The target here was an AraC-like DNA-binding protein from Flavobacteriales, and the sequence used may be a single domain of it. Proteins of this family typically grip DNA through helix-turn-helix motifs. Nothing below was measured: the complexes were modelled, and each predicted effect on binding came from scoring those modelled interfaces.

Target sequence: MALLFTSWFVLKALKYPEFFRGVDPQLQLINDFKNKTEPKTRSEGKQNIDNSNVNLQIELLNTYMTEKKPYLDPALTMQSLATQMNMPTRELSILINSNMKQHFFDFVNTYRIENAMELLKKHSKKDSTVLEILYQVGFNSKSSFNTAFKKHTALTPTEYRNTFYKTD

The starting binder was a 74-residue minibinder made of two helices joined by a short loop.

Starting binder sequence: DYLKLFKVEIEIITHYFRTKREVNEATAKIQRTKDGEERKRLIRELLELMENAQKKMQKLLKKHAYVMFRIANQ

Predicted structure:
């Protein structure tokens, strides 16, 4: 009995590498019982709690992106980012696609382009080429970088850098 | 070897629930904290907590796999 339960739990832990909820059905039942003894405003209160958790998850994700800069890895995927965030891939997908209303690569490329803008501002063409910068921030091709950069800034990378380094 | 397996599995379960409690407590504190440097500090602490907990969980799961391998080869 005890070994079967502990082994089942280990298998569950292997399948759900999450730190907020991979809630045991027994624990969920206890929480549901507590909720049933509270006032009938439970459904509205539960909705507010869910929105607050989503907002916190967005804050955690954006903070992680800013501080650990996982976008610098050109091979970053939804799955690899979810692993780094200690959350199920499906939950991260819902967070980005449904709650933040962004496609995954558009979300990641926004961070890459903002980092590239900092580098273009900081370094003249004598210090760094546009090609060197695009690879440094995690792009694989000049075409995809130029498309994403123009989408984000309405300028080409060269035009953007020129606004800071206008010399003859 | 079955006793060693049970001990590792208890360690995994204990770590999981301790981590979950710590994450829930940190989350509640963040939700009570207004925007500002203190909230950002708490968010960074929560990220560190989760990272450290995941590293420990991975070590425990490797130990579990090793003990399971030894039992299967007896």
């Amino acid at each position: 009995m005890a070994l079967l339960f502990t082994s089942w739990f280990v298998l569950k832990a292997l399948k759900y590498p999450e730190f907020f909820r991979g809630v045991d059905p027994q624990l969920q039942l206890i929480n549901d019982f507590k909720n049933k003894t509270e006032p009938k405003t439970r459904s509205e209160g539960k909705q507010n709690i869910d929105n607050s958790n989503v907002n916190l998850q967005i804050e955690l994700l954006n903070t992680y992106m800013t501080e650990k800069k996982p976008y610098l890895d050109p091979a970053l995927t939804m799955q690899s980012l979810a692993t780094q965030m200690n959350m199920p891939t499906r939950e991260l997908s819902i967070l980005i696609n449904s709650n933040m209303k962004q496609h995954f690569f558009d979300f990641v490329n926004t961070y890459r382009i903002e980092n590239a803008m900092e580098l273009l501002k900081k370094h003249s063409k004598k210090d760094s080429t546009v090609l060197e910068i695009l690879y440094q921030v995690g792009f694989n091709s000049k075409s995809s970088f130029n498309t994403a950069f123009k989408k984000h800034t309405a300028l080409t990378p060269t035009e953007y850098r020129n606004t800071f380094y206008k010399t003859d | 070897d079955y006793l060693k397996l049970f001990k590792v599995e208890i360690e995994i379960i204990t770590h999981y629930f301790r981590t979950k409690r710590e994450v829930n407590e940190a989350t509640a504190k963040i939700q009570r904290t207004k925007d500002g440097e203190e909230r950002k500090r708490l968010i960074r602490e929560l990220l560190e907590l989760m990272e450290n907990a995941q590293k420990k969980m991975q070590k425990l799961l490797k130990k579990h796999a090793y003990v399971m391998f030894r039992i299967a080869n007896q």

In its modelled pose, the first binder helix ran along the start of the target. Binder Leu5 and Phe6 sat against target Leu3, and Phe6 also reached Ala2 and Thr6. Binder Glu9 hydrogen-bonded to target Thr6 and Ser7, Ile13 and Tyr16 lay against target Phe9, and Val23 met target Phe20. Further along, binder Thr27 and Ile30 touched target Leu56, and Gln31 hydrogen-bonded to target Asn53. The second binder helix covered a target helix through Ile43, Leu46 and Leu47, which met target Leu60, with Thr63 beside it. Around that greasy patch, binder Arg39 and Arg44 formed salt bridges with target Glu59 and Glu67. Near the far end, binder Leu61 touched target Leu14. This design was the first current lead.

The first variant combined four edits: Lys20→Trp, Val23→Met, Ile43→Leu and Leu47→Gln. Note: together they were expected to weaken the complex with the target severely. In the current lead, Lys20 only grazed target Leu27, Val23 lay on target Phe20, and Ile43 and Leu47 covered target Leu60 and Thr63, with Ile43 also against Glu59. The model gave no trustworthy placement for the variant, so its new contacts could not be read. One plausible factor was the polar Gln47 facing a largely nonpolar patch, but the four edits were never separated here. The starting design remained the current lead.

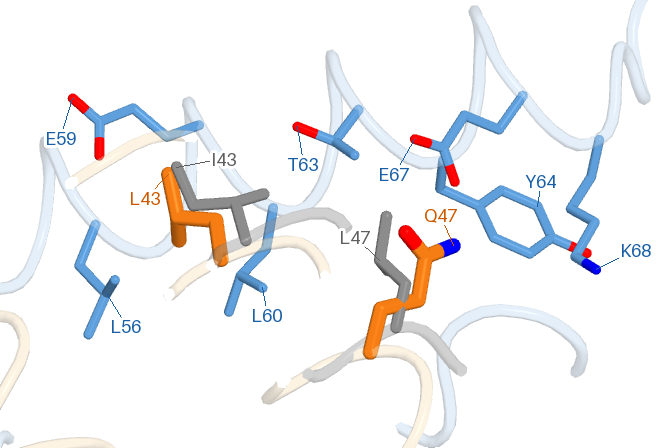
Close-up of Ile43→Leu and Leu47→Gln, with the old side chains gray, the new ones orange and the target's residues blue, including Leu56, Glu59, Leu60, Thr63 and Glu67. The close-ups each come from a single predicted structure, whose polar contacts are dashed; the text follows the consensus of the predictions, so the two can differ.

The next variant carried one edit, Asp35→Lys, in the loop between the binder helices. Relative to the current lead, it was predicted to make the interaction with the target neither stronger nor weaker. Asp35 had sat near target Glu59, an unfavorable pairing of two negative charges. Lys35 removed that clash of charge but settled into no lasting contact of its own. Elsewhere, binder Glu51 gained a salt bridge with target Lys68. The likely reading is that this loop position was too loosely engaged for its charge to matter much. The lead did not change.

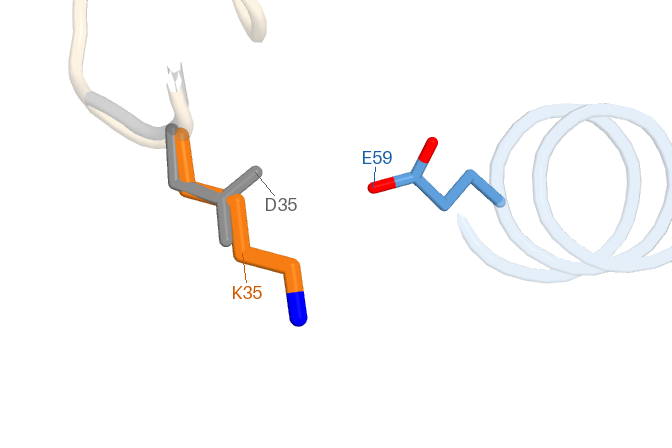
Close-up of Asp35→Lys, with target Glu59 drawn.

Then came Leu3→Ile, near the start of the first binder helix. Against the current lead, the edit likely tied on binding, by prediction. Neither Leu3 nor Ile3 held a lasting contact with the target, and the two side chains are similar in size and equally nonpolar, which probably explains the result. The salt bridge between binder Glu51 and target Lys68 appeared again, and again without a change in standing. The lead was kept.

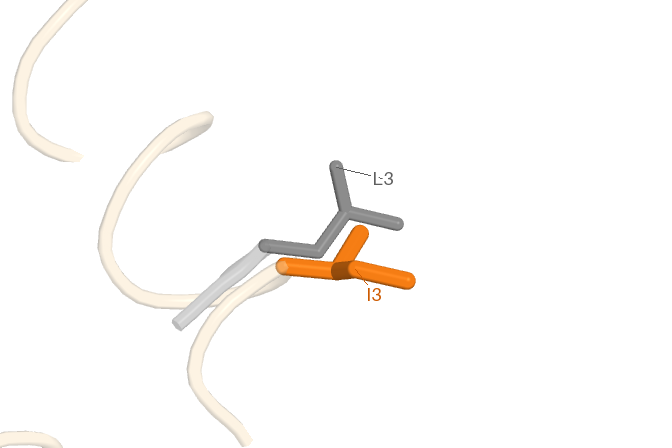
Close-up of Leu3→Ile, where no target residue is close enough to be drawn.

The next variant tested Ile13→Leu, on the target-facing side of the first helix. Within the binding region of the binder, this edit was predicted to have a neutral influence on binding to the target. Ile13 had rested against target Thr6 and Phe9; Leu13 kept Phe9 and let go of Thr6. Nearby, binder Phe6 lost target Ala2 and Thr6, and Glu9 lost its hydrogen bond to Thr6. Keeping a nonpolar side chain on Phe9 may have been enough to hold the position, though the contacts do not show what offset the losses. The lead stood.

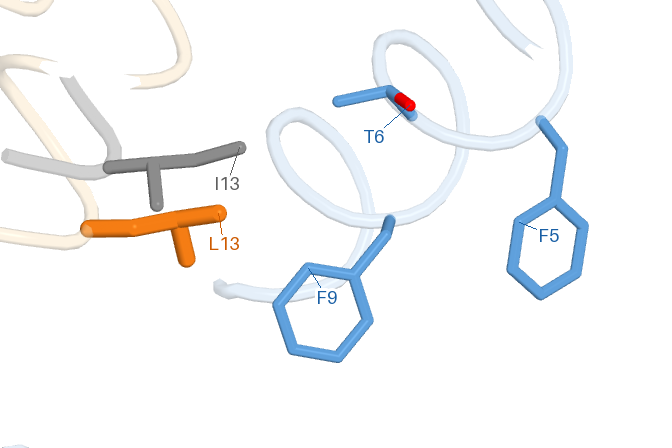
Close-up of Ile13→Leu, with target Phe5, Thr6 and Phe9 drawn.

Arg44→Asp followed, in the second binder helix. The variant showed much poorer predicted binding. Arg44 had formed a salt bridge with target Glu67. Asp44 reversed the charge, so an attraction would probably have become a repulsion. The model offered no dependable pose for the variant, so that reading rests on charge alone and not on observed new contacts. Arg44 stayed in the lead.

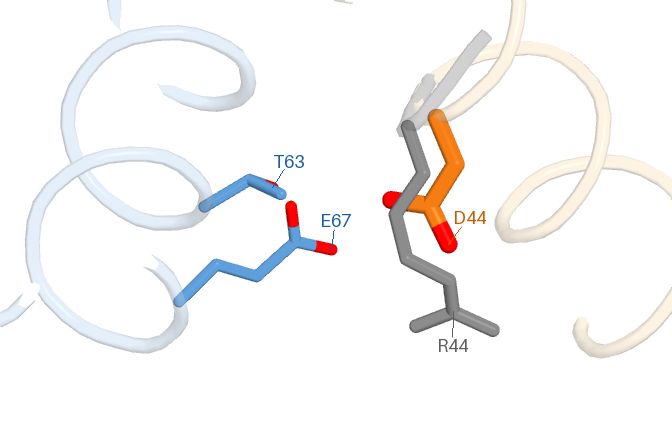
Close-up of Arg44→Asp, with target Thr63 and Glu67 drawn.

The next variant made four edits at once: Leu5→Met, Thr27→Val, Glu37→Ala and Leu61→Phe. By prediction, it engaged the target more strongly than the current lead did. Met5 moved from target Leu3 to Leu4. Val27 kept target Leu56 and added Phe20. Position 37 touched nothing on the target before or after. Leu61 had met only target Leu14, whereas Phe61 spread over Leu11, Lys12, Leu14 and Lys15. The whole pose shifted: binder Glu9 and Ile12 now reached target Leu11, and Ile12 also reached Leu14, while Phe6 gave up Ala2 and Thr6 and Glu9 gave up its hydrogen bond to Thr6. The added nonpolar contact probably helped, but this variant alone could not say which edit was responsible. All four edits were carried forward in the new current lead.

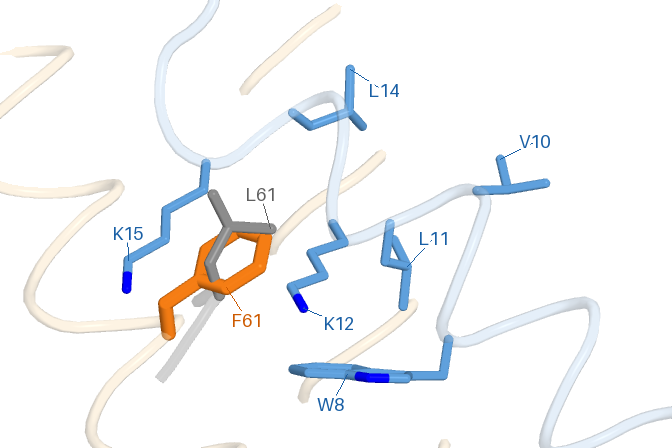
Close-up of Leu61→Phe, with target Trp8, Val10, Leu11, Lys12, Leu14 and Lys15 drawn.

Another group of four came next: Glu9→Asp, Ile43→Met, Arg44→Phe and Gln54→Gly. Note: this combination was expected to weaken the complex with the target by a wide margin. In the lead, Glu9 hydrogen-bonded to target Ser7 and touched Leu11, Ile43 covered Glu59, Leu60 and Thr63, Arg44 held its salt bridge with Glu67, and Gln54 hydrogen-bonded to Asn86. No reliable pose was returned for the variant. Phe44 could not have kept the salt bridge, since it carries no charge, and that may have contributed. The share of each edit remained unknown, and none was kept.

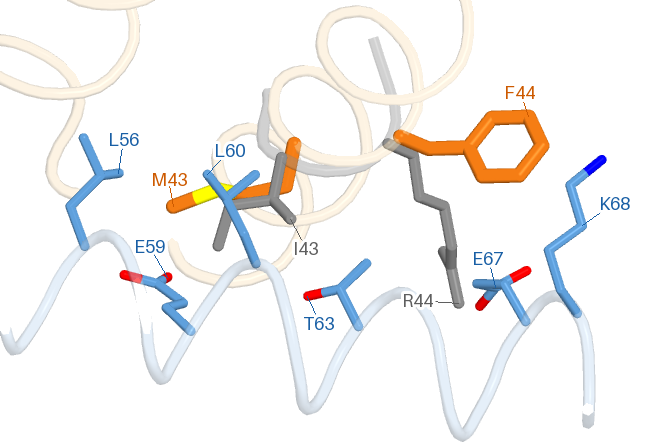
Close-up of Ile43→Met and Arg44→Phe, with target residues including Leu56, Glu59, Leu60, Thr63, Glu67 and Lys68 drawn.

Glu9→Asn was then tried alone. Relative to the current lead, it was predicted to make the interaction with the target weaker. Asn9 hydrogen-bonded to both target Thr6 and Ser7 and touched Thr6 and Val10, which on paper looks richer than Glu9's hydrogen bond to Ser7 and contact with Leu11. But the pose shifted. Binder Ile12 lost target Leu11 and Leu14, and Tyr16 lost Leu14, while Met5 and Phe6 moved back toward Leu3. The lost nonpolar contact probably cost more than the extra hydrogen bond returned. Glu9 was retained.

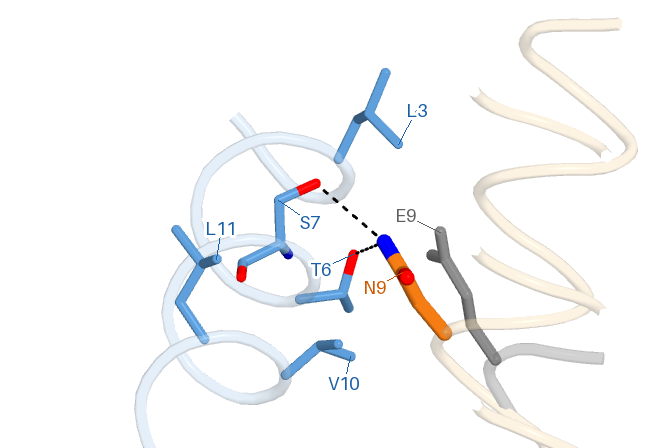
Close-up of Glu9→Asn, with target Leu3, Thr6, Ser7, Val10 and Leu11 drawn.

The next edit was Lys20→Arg, toward the end of the first helix's run along the target. Against the current lead, it likely won on binding, by prediction. Lys20 had made only glancing contact with target Phe19 and Arg21. Arg20 rested on Phe19, and its side chain hydrogen-bonded to that residue's backbone. This came despite Arg20 lying near target Arg21, a like charge, and despite the loss of the hydrogen bond between binder Gln54 and target Asn86. The new hold on Phe19 presumably outweighed both. Arg20 entered the new current lead.

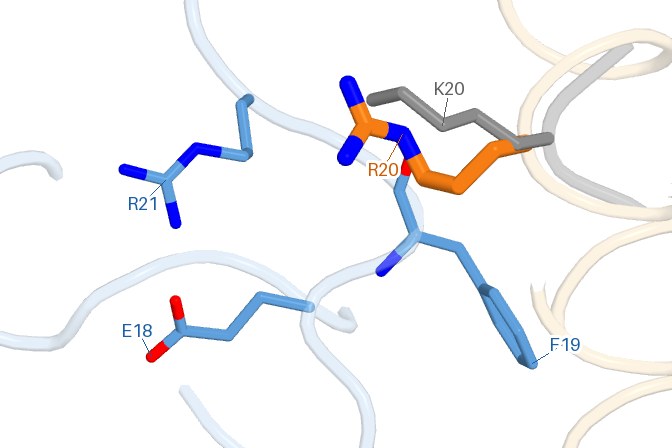
Close-up of Lys20→Arg, with target Glu18, Phe19 and Arg21 drawn.

Phe61→Leu came next, returning one position to its starting residue while leaving the rest of the lead alone. Within the binding region of the binder, this edit was predicted to strongly disfavor binding to the target. Phe61 had touched target Leu11, Leu14 and Lys15; Leu61 kept only Leu14. The pose shifted too, with binder Ile12 losing Leu11 and Leu14 and Tyr16 losing Leu14, while Glu9 turned to Thr6 and Val10. The smaller side chain probably covered too little of this nonpolar surface. In this background the effect belonged to position 61 itself. Phe61 stayed.

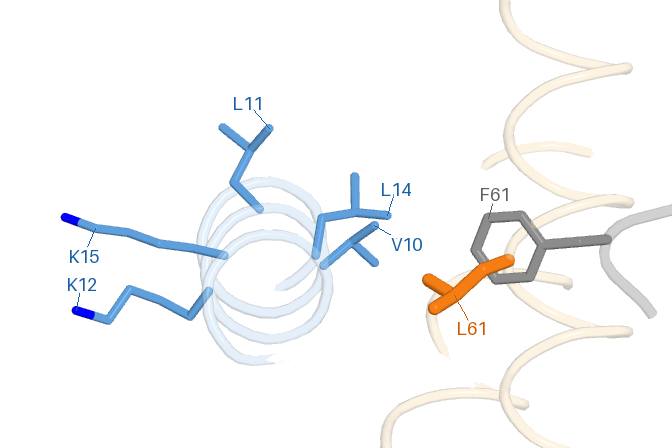
Close-up of Phe61→Leu, with target Val10, Leu11, Lys12, Leu14 and Lys15 drawn.

Leu47→Ile was a change of shape with no change of polarity, in the middle of the second helix. The variant showed better predicted binding. Leu47 and Ile47 touched the same target residues: Leu60, Thr63 and Tyr64. Elsewhere, binder Asp35 no longer sat near target Glu59, and Leu46 lost its contact with Leu60. Ile47 may simply have fitted this patch better, but the contact pattern does not really account for the gain. Ile47 was carried into the new current lead.

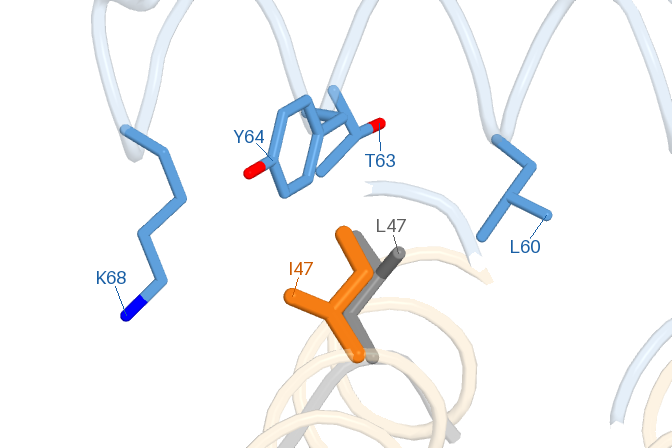
Close-up of Leu47→Ile, with target Leu60, Thr63, Tyr64 and Lys68 drawn.

Phe61→Leu was then repeated, now with Ile47 in place. By prediction, the variant engaged the target far less strongly than the current lead did. Phe61's contacts with target Leu11 and Lys15 went again, leaving Leu14. The pose shifted once more: binder Glu9 lost Leu11 and took up Thr6, Ile12 lost Leu14, and Phe6 traded Leu4 for Leu3. Lost nonpolar coverage again seems the likely cause, and Ile47 did not make up for it. Phe61 was kept.

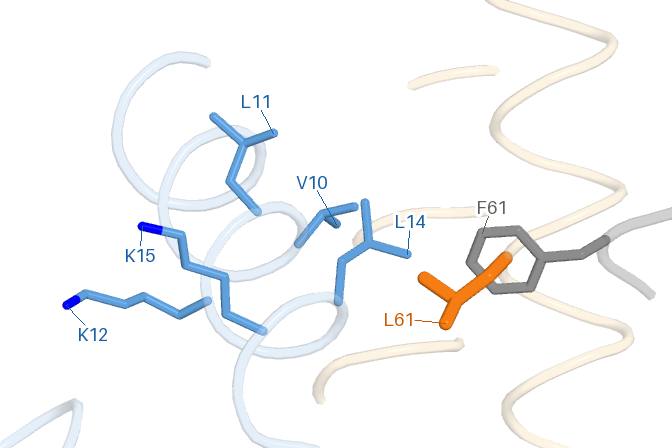
Close-up of Phe61→Leu in the updated lead, with target Val10, Leu11, Lys12, Leu14 and Lys15 drawn.

Glu9→Asn was also repeated in this newer background. Note: the edit was expected to weaken the complex with the target, this time by a large margin. Asn9 made the same exchange as before, taking hydrogen bonds to target Thr6 and Ser7 and contacts with Thr6 and Val10 in place of Leu11. Binder Ile12 and Tyr16 both lost Leu14, and Phe6 moved from Leu4 to Ala2 and Leu3. As before, the gain in polar contact probably failed to repay the loss of nonpolar contact. Glu9 remained.

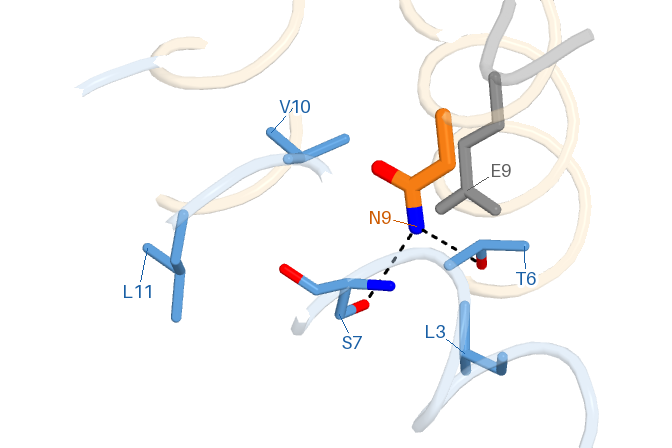
Close-up of Glu9→Asn in the updated lead, with target Leu3, Thr6, Ser7, Val10 and Leu11 drawn.

Met5→Leu restored another starting residue, near the beginning of the first helix. Relative to the current lead, it was predicted to make the interaction with the target neither stronger nor weaker. Met5 had brushed target Leu4 only lightly. Leu5 made no lasting contact, and neighboring Phe6 let go of Leu4 as well. These were probably marginal contacts at the edge of the interface. Met5 stayed in the lead, though nothing suggested it was needed.

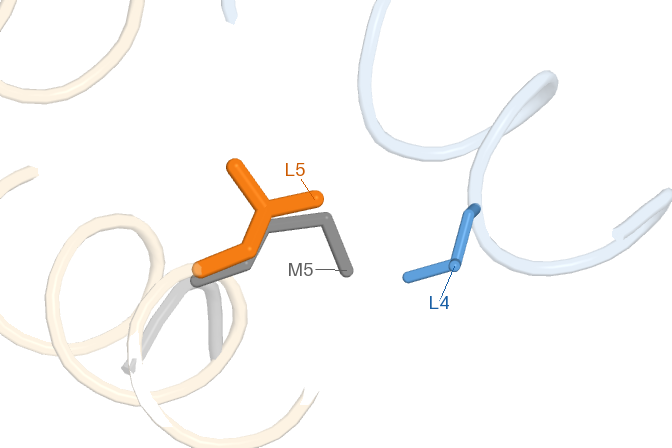
Close-up of Met5→Leu, with target Leu4 drawn.

Ile71→Val trimmed a nonpolar side chain near the end of the second helix. Against the current lead, it likely tied on binding, by prediction. Neither residue held a lasting contact with the target, so a small loss of bulk there probably had little to act on. The lead was left as it was.

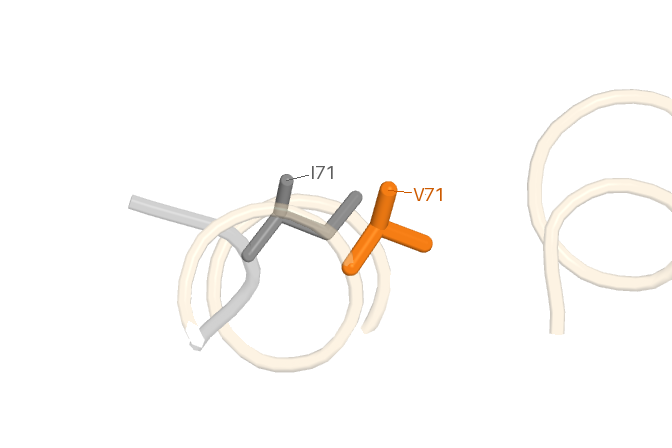
Close-up of Ile71→Val, where no target residue is close enough to be drawn.

The best design overall was therefore the lead that carried Met5, Arg20, Val27, Ala37, Ile47 and Phe61. It was predicted to bind far better than the starting design, in a pose the model placed with confidence.

Best binder sequence: DYLKMFKVEIEIITHYFRTRREVNEAVAKIQRTKDGAERKRLIRELIELMENAQKKMQKLFKKHAYVMFRIANQ

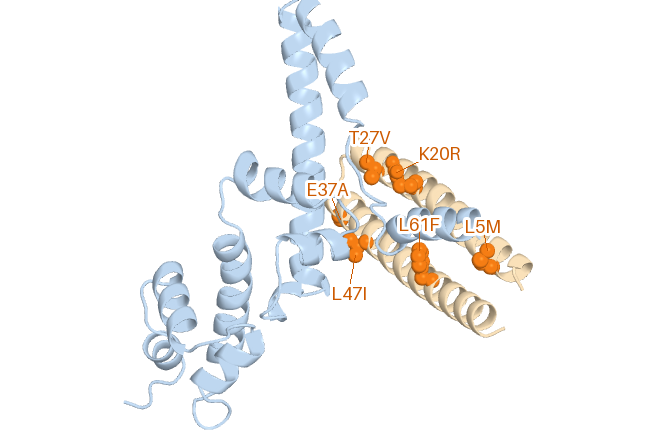
The whole final complex, with the target pale blue, the binder pale orange, and the side chains that differ from the start shown as orange spheres.

Taken together, the predictions favored a binder that covers two nonpolar patches on this target and places charge carefully around them. At the first patch, target Leu11 and Leu14, position 61 called for a large aromatic side chain: Phe beat Leu in both backgrounds tested. Binder Ile12 and Tyr16 shared that surface. Position 9 favored Glu over Asn, twice, even though Asn made more hydrogen bonds; Asp was tried only within a failed group.

At the second patch, target Leu60, Thr63 and Tyr64, position 47 favored Ile over Leu. Gln47, and Leu or Met at position 43, appeared only in failed groups, so caution there is reasonable but unproven. Position 44 favored a positive charge facing target Glu67, and a negative one was predicted to be very costly. Between the patches, position 20 favored Arg, which could hold target Phe19 by both contact and hydrogen bond. Val27 and Ala37 arrived alongside other edits, so their own value stayed open.

Positions 3, 5, 13, 35 and 71 tolerated the single edits tried, which makes them less promising places to look for gains. The changes to avoid were those that shrank the aromatic contact at 61, reversed the charge at 44, or bought a hydrogen bond at 9 at the price of the nonpolar contacts around target Leu11 and Leu14.